Side-chain chemistry at an antibody interface with a DNA methyltransferase domain

A protein surface that mixes charged and nonpolar groups poses a double problem: a binder must cover the nonpolar parts while replacing the water it strips from the charges. The site studied here, on the DNA binding domain of a 6-O-methylguanine DNA methyltransferase from Planctomycetota, was of this kind, with a charged helix flanked by loops and a strand.

Target sequence: MLTEFQLKMENAVLGLRPGEVVSFGDIAAAAGRPAAARAAGRMLSQSMDTLPWWRVVYSDGQLPPCNPSVQAERLAEEGVQLAAFRVVRSPLGRFKK

Starting antibody Fv: VH: QVQLQESGPGLVKPSETLSLTCTVSGFSVSDSFLHWVRQAPGKGLEWLGVIREGMPPDYNTPFTSRLTISVDTSKNQFSLKLSSVTAADTAVYYCARLGKEGLAHWGQGTLVTVSS VL: EIVLTQSPDFQSVTPKEKVTITCRASQSVGDALHWYQQKPDQSPKLLIKHATTLLSGIPSRFSGSGSGTDFTLTINSLEAEDAATYYCQQSQNSPRTFGQGTKLEIK

This is the structural model for those sequences.
């Protein structure tokens, strides 16, 4: 059922650790198709019960509009700093530093 | 060290507004997700909503038209207002803080009775 | 809205025995399921977060398991102070919701 690309994206998300925040584009790039950020978003929306979906945000740190208070709380539990609904700093990943 | 304490009138008349304040110490309200939860006598827990400074509050669906949760960073407090109350709003009201340890810090609760 | 259904509603248990309490979610909540203990006239106390993570200071006789829709709280060797009402709570979706509670008594 899943393509090789979709499996690679799932594995990339499963590998994220607490406090590691990346973008949808980062997931698509890790799976070999850096221009396919929308595909990463579709994959996550279908797999929210099995993947650490809260660790993936837009490239500028903005949280997706679906249930952002839930995502923000989960990130805060992992030591991620937020301003409004935007990741400012995370221990690991794209927003470290 | 971390403490939360609810305060406000224990008796509210039907159709009026229930107003509570949570005063906190050991942390800043601006750094935390702050929840309100209530429990009718002899009943289970009911989540009301959550706020963090700089974010729109998130309210439980049946309360969206009557509930206001707000933060006062200068007083290190956050508050709850519930308008148009009825006897069904009689409950113990708790404030709680979510941090790295989860939703682990709770006030002692305050009973609010809605009665003529 | 996600409904959490606990089982049993009530249980009377002999000290030192193993107790299990279940929580079933009406749709998957991943691992975003938490367990609380509440004693009479007290606020809820968080025991376990994210299905399996025991909070600091909670005795090791408490454990949690499960994911998705079926979750269990286990007390390996019940002690008298464990008499309380236990609630599960999900935070996968807004609104956050609680189970109806399980009251635990000591024989």
């Amino acid at each position: 059922m899943l393509t090789e690309f979709q499996l690679k994206m799932e594995n990339a998300v499963l590998g994220l650790r607490p406090g590691e925040v990346v973008s949808f584009g980062d997931i698509a790039a890790a799976a070999g198709r850096p221009a396919a950020a929308r595909a990463a978003g579709r994959m996550l929306s279908q797999s929210m019960d099995t993947l650490p979906w809260w660790r993936v945000v837009y490239s500028d740190g903005q949280l997706p509009p679906c249930n952002p208070s839930v995502q923000a709380e989960r990130l805060a539990e992992e030591g991620v700093q937020l301003a409004a609904f935007r990741v400012v700093r995370s221990p690991l990943g794209r927003f470290k530093k | 060290q971390v403490q939360l304490q609810e305060s406000g009138p224990g008796l509210v008349k039907p159709s009026e507004t229930l107003s509570l304040t949570c005063t906190v110490s050991g942390f800043s309200v601006s750094d935390s997700f702050l929840h309100w939860v209530r429990q009718a006598p002899g009943k289970g827990l009911e989540w009301l909503g959550v706020i963090r400074e700089g974010m729109p509050p998130d309210y439980n669906t049946p309360f969206t038209s009557r509930l206001t949760i707000s933060v006062d960073t200068s007083k290190n407090q956050f508050s709850l207002k519930l308008s148009s109350v009825t006897a069904a709003d009689t409950a113990v009201y708790y404030c709680a803080r979510l941090g790295k340890e989860g939703l682990a810090h709770w006030g002692q609760g305050t009973l609010v009775t809605v009665s003529s | 809205e996600i409904v959490l259904t606990q089982s049993p509603d009530f249980q009377s248990v002999t000290p030192k025995e193993k107790v299990t309490i279940t929580c079933r979610a009406s749709q998957s909540v991943g691992d975003a399921l938490h367990w609380y203990q509440q004693k009479p006239d007290q606020s809820p106390k968080l025991l376990i977060k994210h299905a399996t993570t025991l909070l600091s200071g909670i005795p090791s006789r408490f454990s949690g398991s499960g994911s998705g829709t079926d979750f269990t709280l286990t007390i390996n060797s019940l002690e008298a102070e464990d008499a309380a009402t236990y609630y599960c709570q999900q935070s996968q979706n807004s609104p956050r919701t609680f189970g109806q509670g399980t009251k635990l008594e000591i024989k």

All structures and binding effects described here were computed, and only experiments could confirm them. Residues were numbered sequentially along each chain, without an antibody numbering scheme.

In the starting model, heavy-chain F33 lay against A72, E73 and A76 of the target helix. Target E73 also took a hydrogen bond from heavy-chain H35 and formed a salt bridge with light-chain R96, while target R74 paired with light-chain D31. On either side, CDR-H2 reached target A84 and F85, and the light chain reached target M48 and D49. Each trial altered the current lead, the best design up to that point, and was compared with it.

Trial 1 combined heavy-chain L98R in CDR-H3 with light-chain H50Q in CDR-L2. The leucine had rested against target E73 and E77, and the histidine had hydrogen-bonded to target R74 and E77. The variant came out about level in the prediction and was not kept. The arginine formed salt bridges with both glutamates, and the backbone of light-chain S94 gained a hydrogen bond to target N67, but the glutamine only grazed target R74. The gains may have offset the loss of the histidine's bonds, although neither mutation was tested alone.

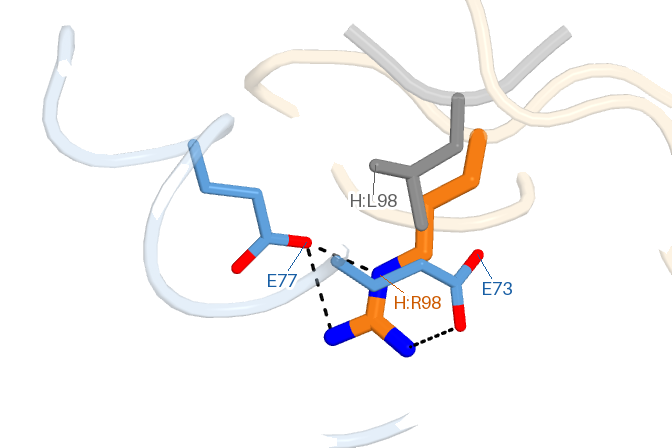
Heavy-chain L98R is shown with the old side chain in gray, the new one in orange, and target E73 and E77 in blue. Throughout, dashed lines are the polar contacts of just the one model drawn; the text counts only contacts that most of the models share.

Trial 2 introduced heavy-chain M55F in CDR-H2, where the methionine had lain against target A84 and F85. By the model, this design was less likely to bind, and the starting design remained the current lead. The ring kept those contacts and also reached target L82, so lost contact did not explain the result. A rigid, bulky side chain may have been hard to accommodate beside this target loop.

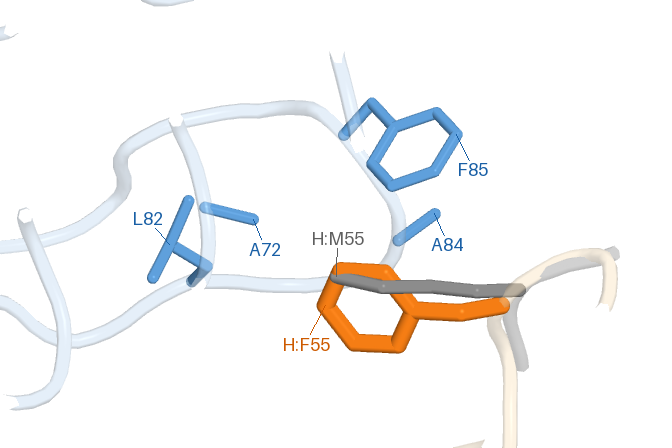
Heavy-chain M55F is shown with target A72, L82, A84 and F85.

Trial 3 paired heavy-chain M55S with light-chain S28R in CDR-L1, replacing the same methionine and a serine that had touched target D49. The pair came out ahead in the prediction, and both mutations were carried forward. The arginine added a salt bridge to target D49. The new serine touched only target F85, and heavy-chain P56 lost its contact with that residue. Charge pairing and reduced crowding were both plausible contributors, but their shares could not be separated.

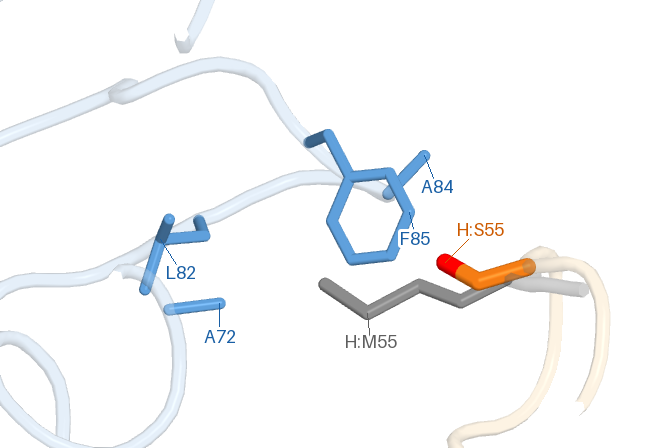
Heavy-chain M55S appears alongside target A72, L82, A84 and F85.

In trial 4, light-chain R28D replaced the arginine that had paired with target D49. The result was inferior by the score and was set aside. The aspartate put a negative charge close to that of target D49, and light-chain Q92 lost its hydrogen bond to the backbone of target M48. Exchanging attraction for repulsion probably contributed to the decline.

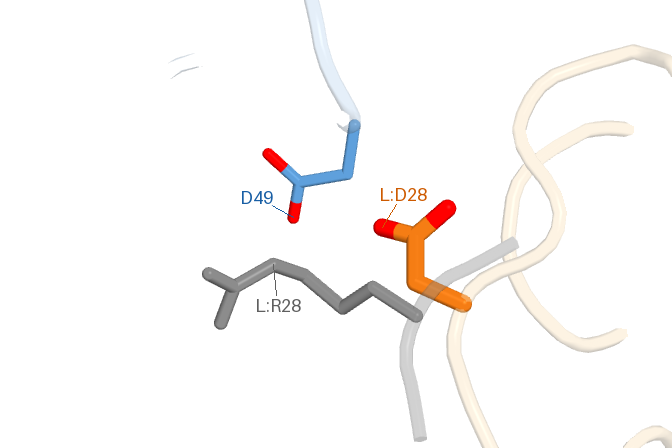
Light-chain R28D is shown beside target D49.

Trial 5 exchanged the same salt-bridging arginine for an aromatic residue through light-chain R28Y. This variant fell behind in the prediction, so arginine stayed. The tyrosine lay against target D49 and hydrogen-bonded to its backbone, but the salt bridge was gone, as was the bond from light-chain Q92 to target M48. Since a neutral replacement also fared worse, the positive charge itself seemed useful.

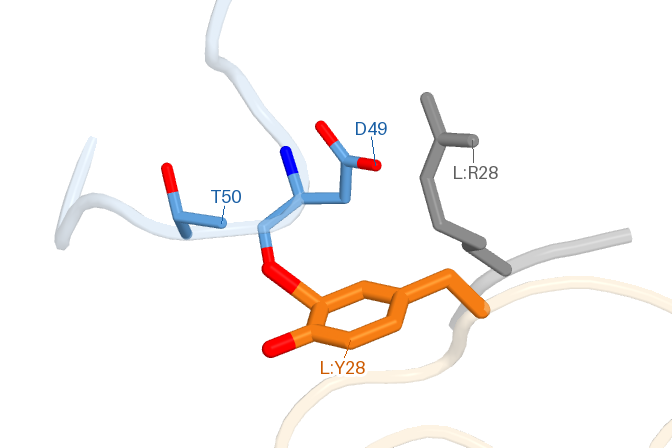
Light-chain R28Y is drawn with target D49 and T50.

Trial 6 made heavy-chain R52F in CDR-H2, where the arginine had donated a hydrogen bond to the backbone of target L82. The model rated the design more likely to bind, and it became the current lead. In place of that bond, the phenylalanine settled against target L82 and A84. These nonpolar residues probably suited an aromatic ring better than a charged group, which is costly to remove from water.

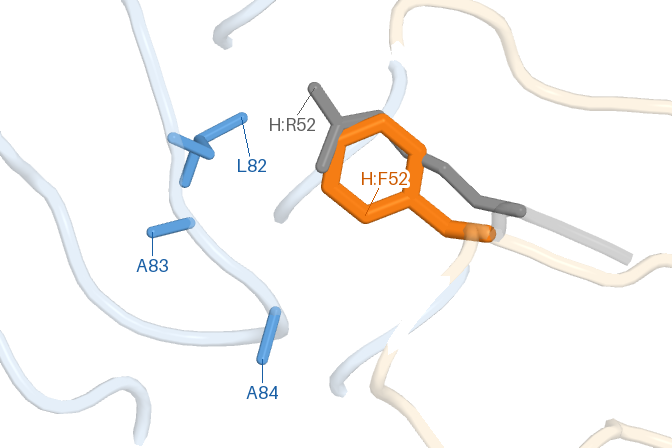
Heavy-chain R52F is shown with target L82, A83 and A84.

In trial 7, heavy-chain S55F replaced the serine resting on target F85. The variant came out far behind in the prediction and was discarded. The ring touched target A72, A84 and F85, while heavy-chain P56 gained contact with target F85 and light-chain H50 with target R74. However, heavy-chain F52 lost target A84, and light-chain R96 lost target V70. The added bulk may have shifted how the antibody sat on the site.

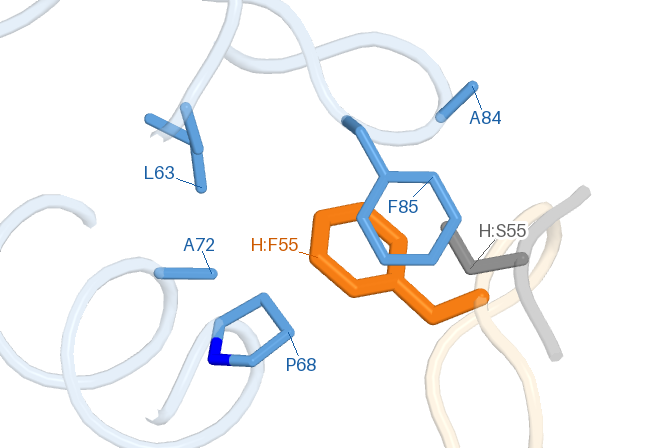
Heavy-chain S55F appears among target L63, P68, A72, A84 and F85.

Trial 8 reversed a charge in CDR-H2 with heavy-chain E53K, at a glutamate that had only brushed target A84. The predicted likelihood of binding hardly changed, and the current lead stood. The lysine was equally peripheral, although light-chain N93 gained a hydrogen bond to target N67. With so little contact, the sign of this charge probably mattered little.

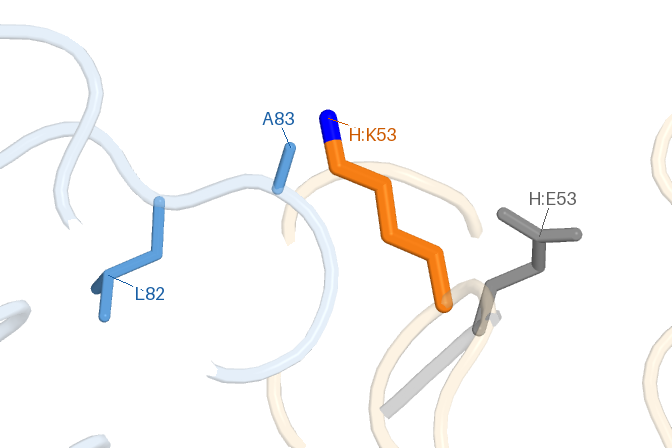
Heavy-chain E53K is drawn with target L82 and A83.

Trial 9 introduced heavy-chain S55D at the serine next to target F85. By the score it was far inferior, and serine was retained. The aspartate contacted target A84 and F85, and light-chain H50 gained contact with target R74, but heavy-chain F52 no longer lay against target L82 or A84. A carboxylate was probably poorly suited to these nonpolar surroundings and may have unsettled the neighboring ring.

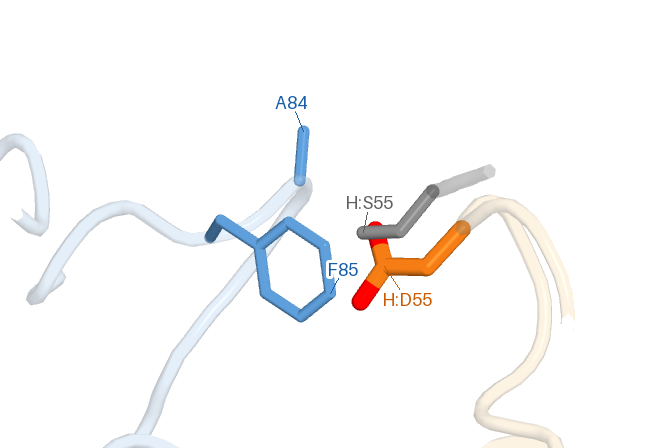
Heavy-chain S55D is shown beside target A84 and F85.

Trial 10 made light-chain N93S in CDR-L3, where the asparagine had marginal contact with target N67 and V70. The variant was roughly tied with the current lead in the prediction and was not adopted. The serine met the same residues just as lightly, which suggested that exchanging these small polar groups disturbed little.

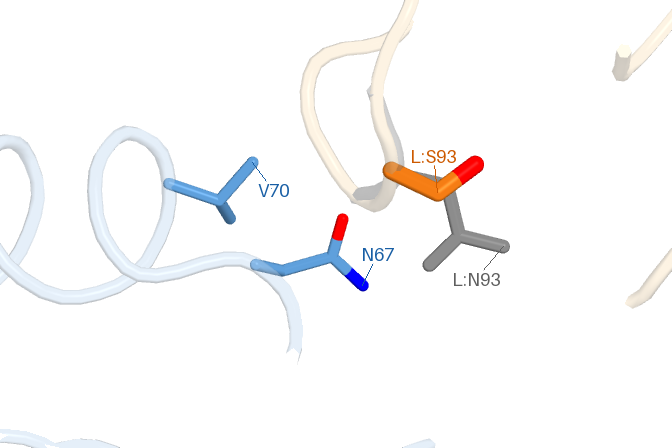
Light-chain N93S appears with target N67 and V70.

Trial 11 combined heavy-chain K100V in CDR-H3 with light-chain A32S in CDR-L1. The lysine had scarcely reached target E77, and the alanine had skimmed target R74. By the model, binding was about as likely as before, and neither mutation was kept. The valine stayed at the fringe of target A76 and E77, while the serine hydrogen-bonded to target R74, against which light-chain H50 now also rested. The new bond may merely have repaid the cost of displacing water.

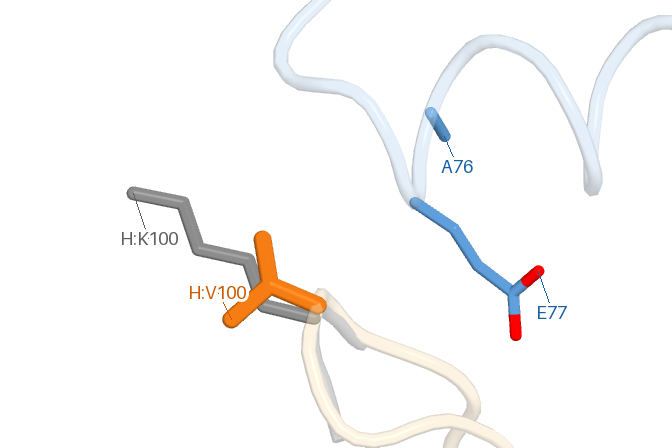
Heavy-chain K100V is drawn with target A76 and E77.

In trial 12, heavy-chain E53V replaced the glutamate at the edge of target A84. The design was about equivalent by the score, leaving the current lead in place. The valine likewise made little contact, and heavy-chain F52 lost its contact with target L82 at no evident cost. Acidic, basic and nonpolar residues had now fared alike at heavy-chain position 53, as expected of a side chain largely outside the interface.

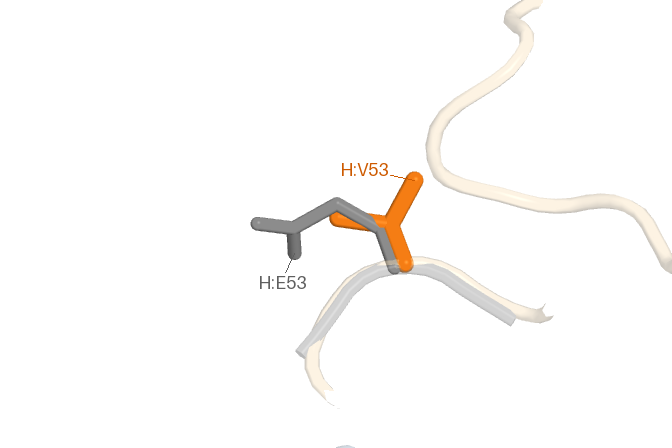
Heavy-chain E53V is shown with no target residue near enough to be drawn.

Trial 13 restored two starting residues through heavy-chain S55M and light-chain R28S. The serine had touched target F85, and the arginine had paired with target D49. The model judged this design far less likely to bind, and it was dropped. The salt bridge disappeared. The methionine contacted target A72, A84 and F85, and heavy-chain P56 regained target F85, but heavy-chain F52 lost target L82 and A84. The missing charge pair and crowding within CDR-H2 could each have contributed.

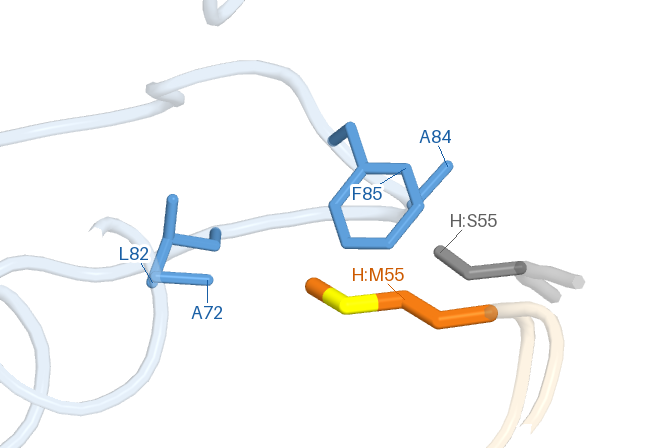
Heavy-chain S55M appears alongside target A72, L82, A84 and F85.

Trial 14 introduced heavy-chain L98F at the leucine lying against target E73 and E77. The variant proved superior by the score and became the current lead. The phenylalanine touched the same glutamates, while light-chain K49, a framework residue, gained a salt bridge with target E77, and light-chain N93 hydrogen-bonded to target N67. The flat ring may have fitted the glutamates' nonpolar stems better and helped to position target E77 for pairing. The bond to target N67 was a less likely explanation, having appeared without benefit in trial 8.

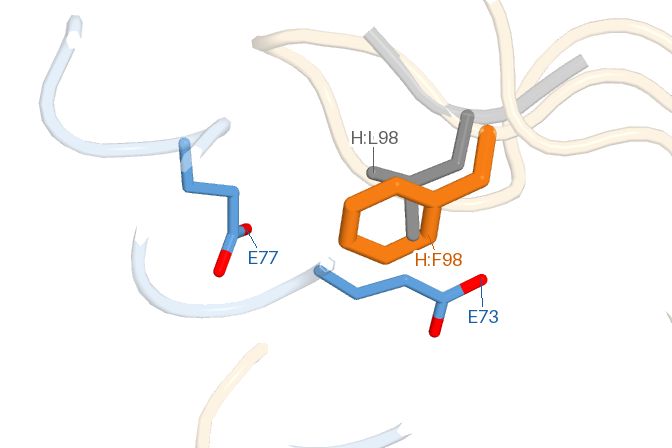
Heavy-chain L98F is shown with target E73 and E77.

Trial 15 joined heavy-chain S55F with light-chain Q92K in CDR-L3. In the current lead, the serine both touched target F85 and hydrogen-bonded to its backbone, and the glutamine bonded to the backbone of target M48. The pair fell far behind in the prediction and was not kept. Both hydrogen bonds were lost: the ring lay against target A84 and F85, and the lysine made only glancing contact with target M48, D49, W53, N67 and V70. Phenylalanine at this position had already been unfavorable alone, so the lysine's part remained uncertain.

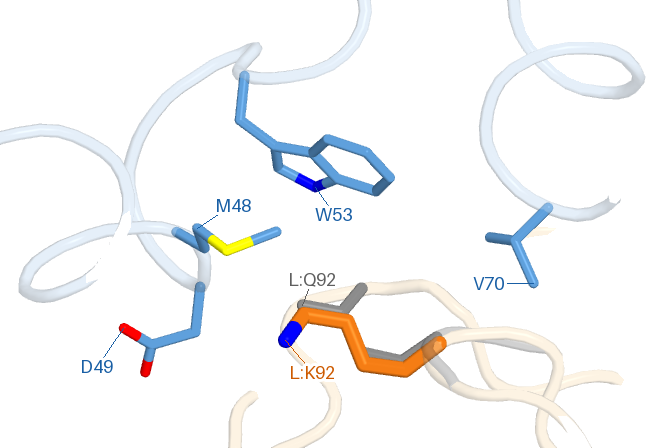
Light-chain Q92K is drawn with target M48, D49, W53 and V70.

The best design overall was that of trial 14, carrying heavy-chain R52F, M55S and L98F together with light-chain S28R. It came out far ahead of the starting design in the prediction, and its interface was modelled with confidence.

Final antibody Fv: VH: QVQLQESGPGLVKPSETLSLTCTVSGFSVSDSFLHWVRQAPGKGLEWLGVIFEGSPPDYNTPFTSRLTISVDTSKNQFSLKLSSVTAADTAVYYCARFGKEGLAHWGQGTLVTVSS VL: EIVLTQSPDFQSVTPKEKVTITCRASQRVGDALHWYQQKPDQSPKLLIKHATTLLSGIPSRFSGSGSGTDFTLTINSLEAEDAATYYCQQSQNSPRTFGQGTKLEIK

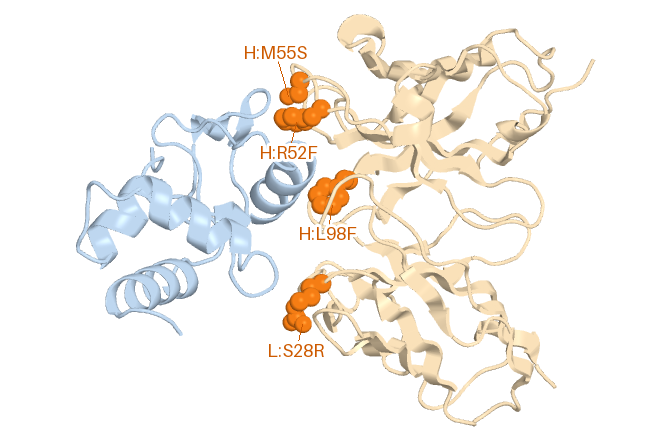
The whole final complex is shown with the target in pale blue, the antibody in pale orange, and the side chains that differ from the start as orange spheres.

Taken together, the predictions favored a binder that gave the target helix both aromatic cover and polar partners. Heavy-chain F33 and F98 supplied the cover. Heavy-chain H35 and light-chain R96 engaged target E73, heavy-chain D58 bonded to target S69, and light-chain D31, K49 and H50 between them met target R74 and E77. Of these binder positions, only heavy-chain 98 was varied alone, so the roles of the others rested on modelled contacts. On the flanks, the predictions favored phenylalanine at heavy-chain 52 against target L82 and A84, a small neutral serine at heavy-chain 55 beside target F85, and a positive arginine at light-chain 28 opposite target D49, with light-chain Q92 retaining its bond to target M48. They weighed against bulk or negative charge at heavy-chain 55, even where it added contact, and against giving up the positive charge at light-chain 28. The mutations tried at lightly touching positions, heavy-chain 53 and 100 and light-chain 32 and 93, offered no clear predicted gain.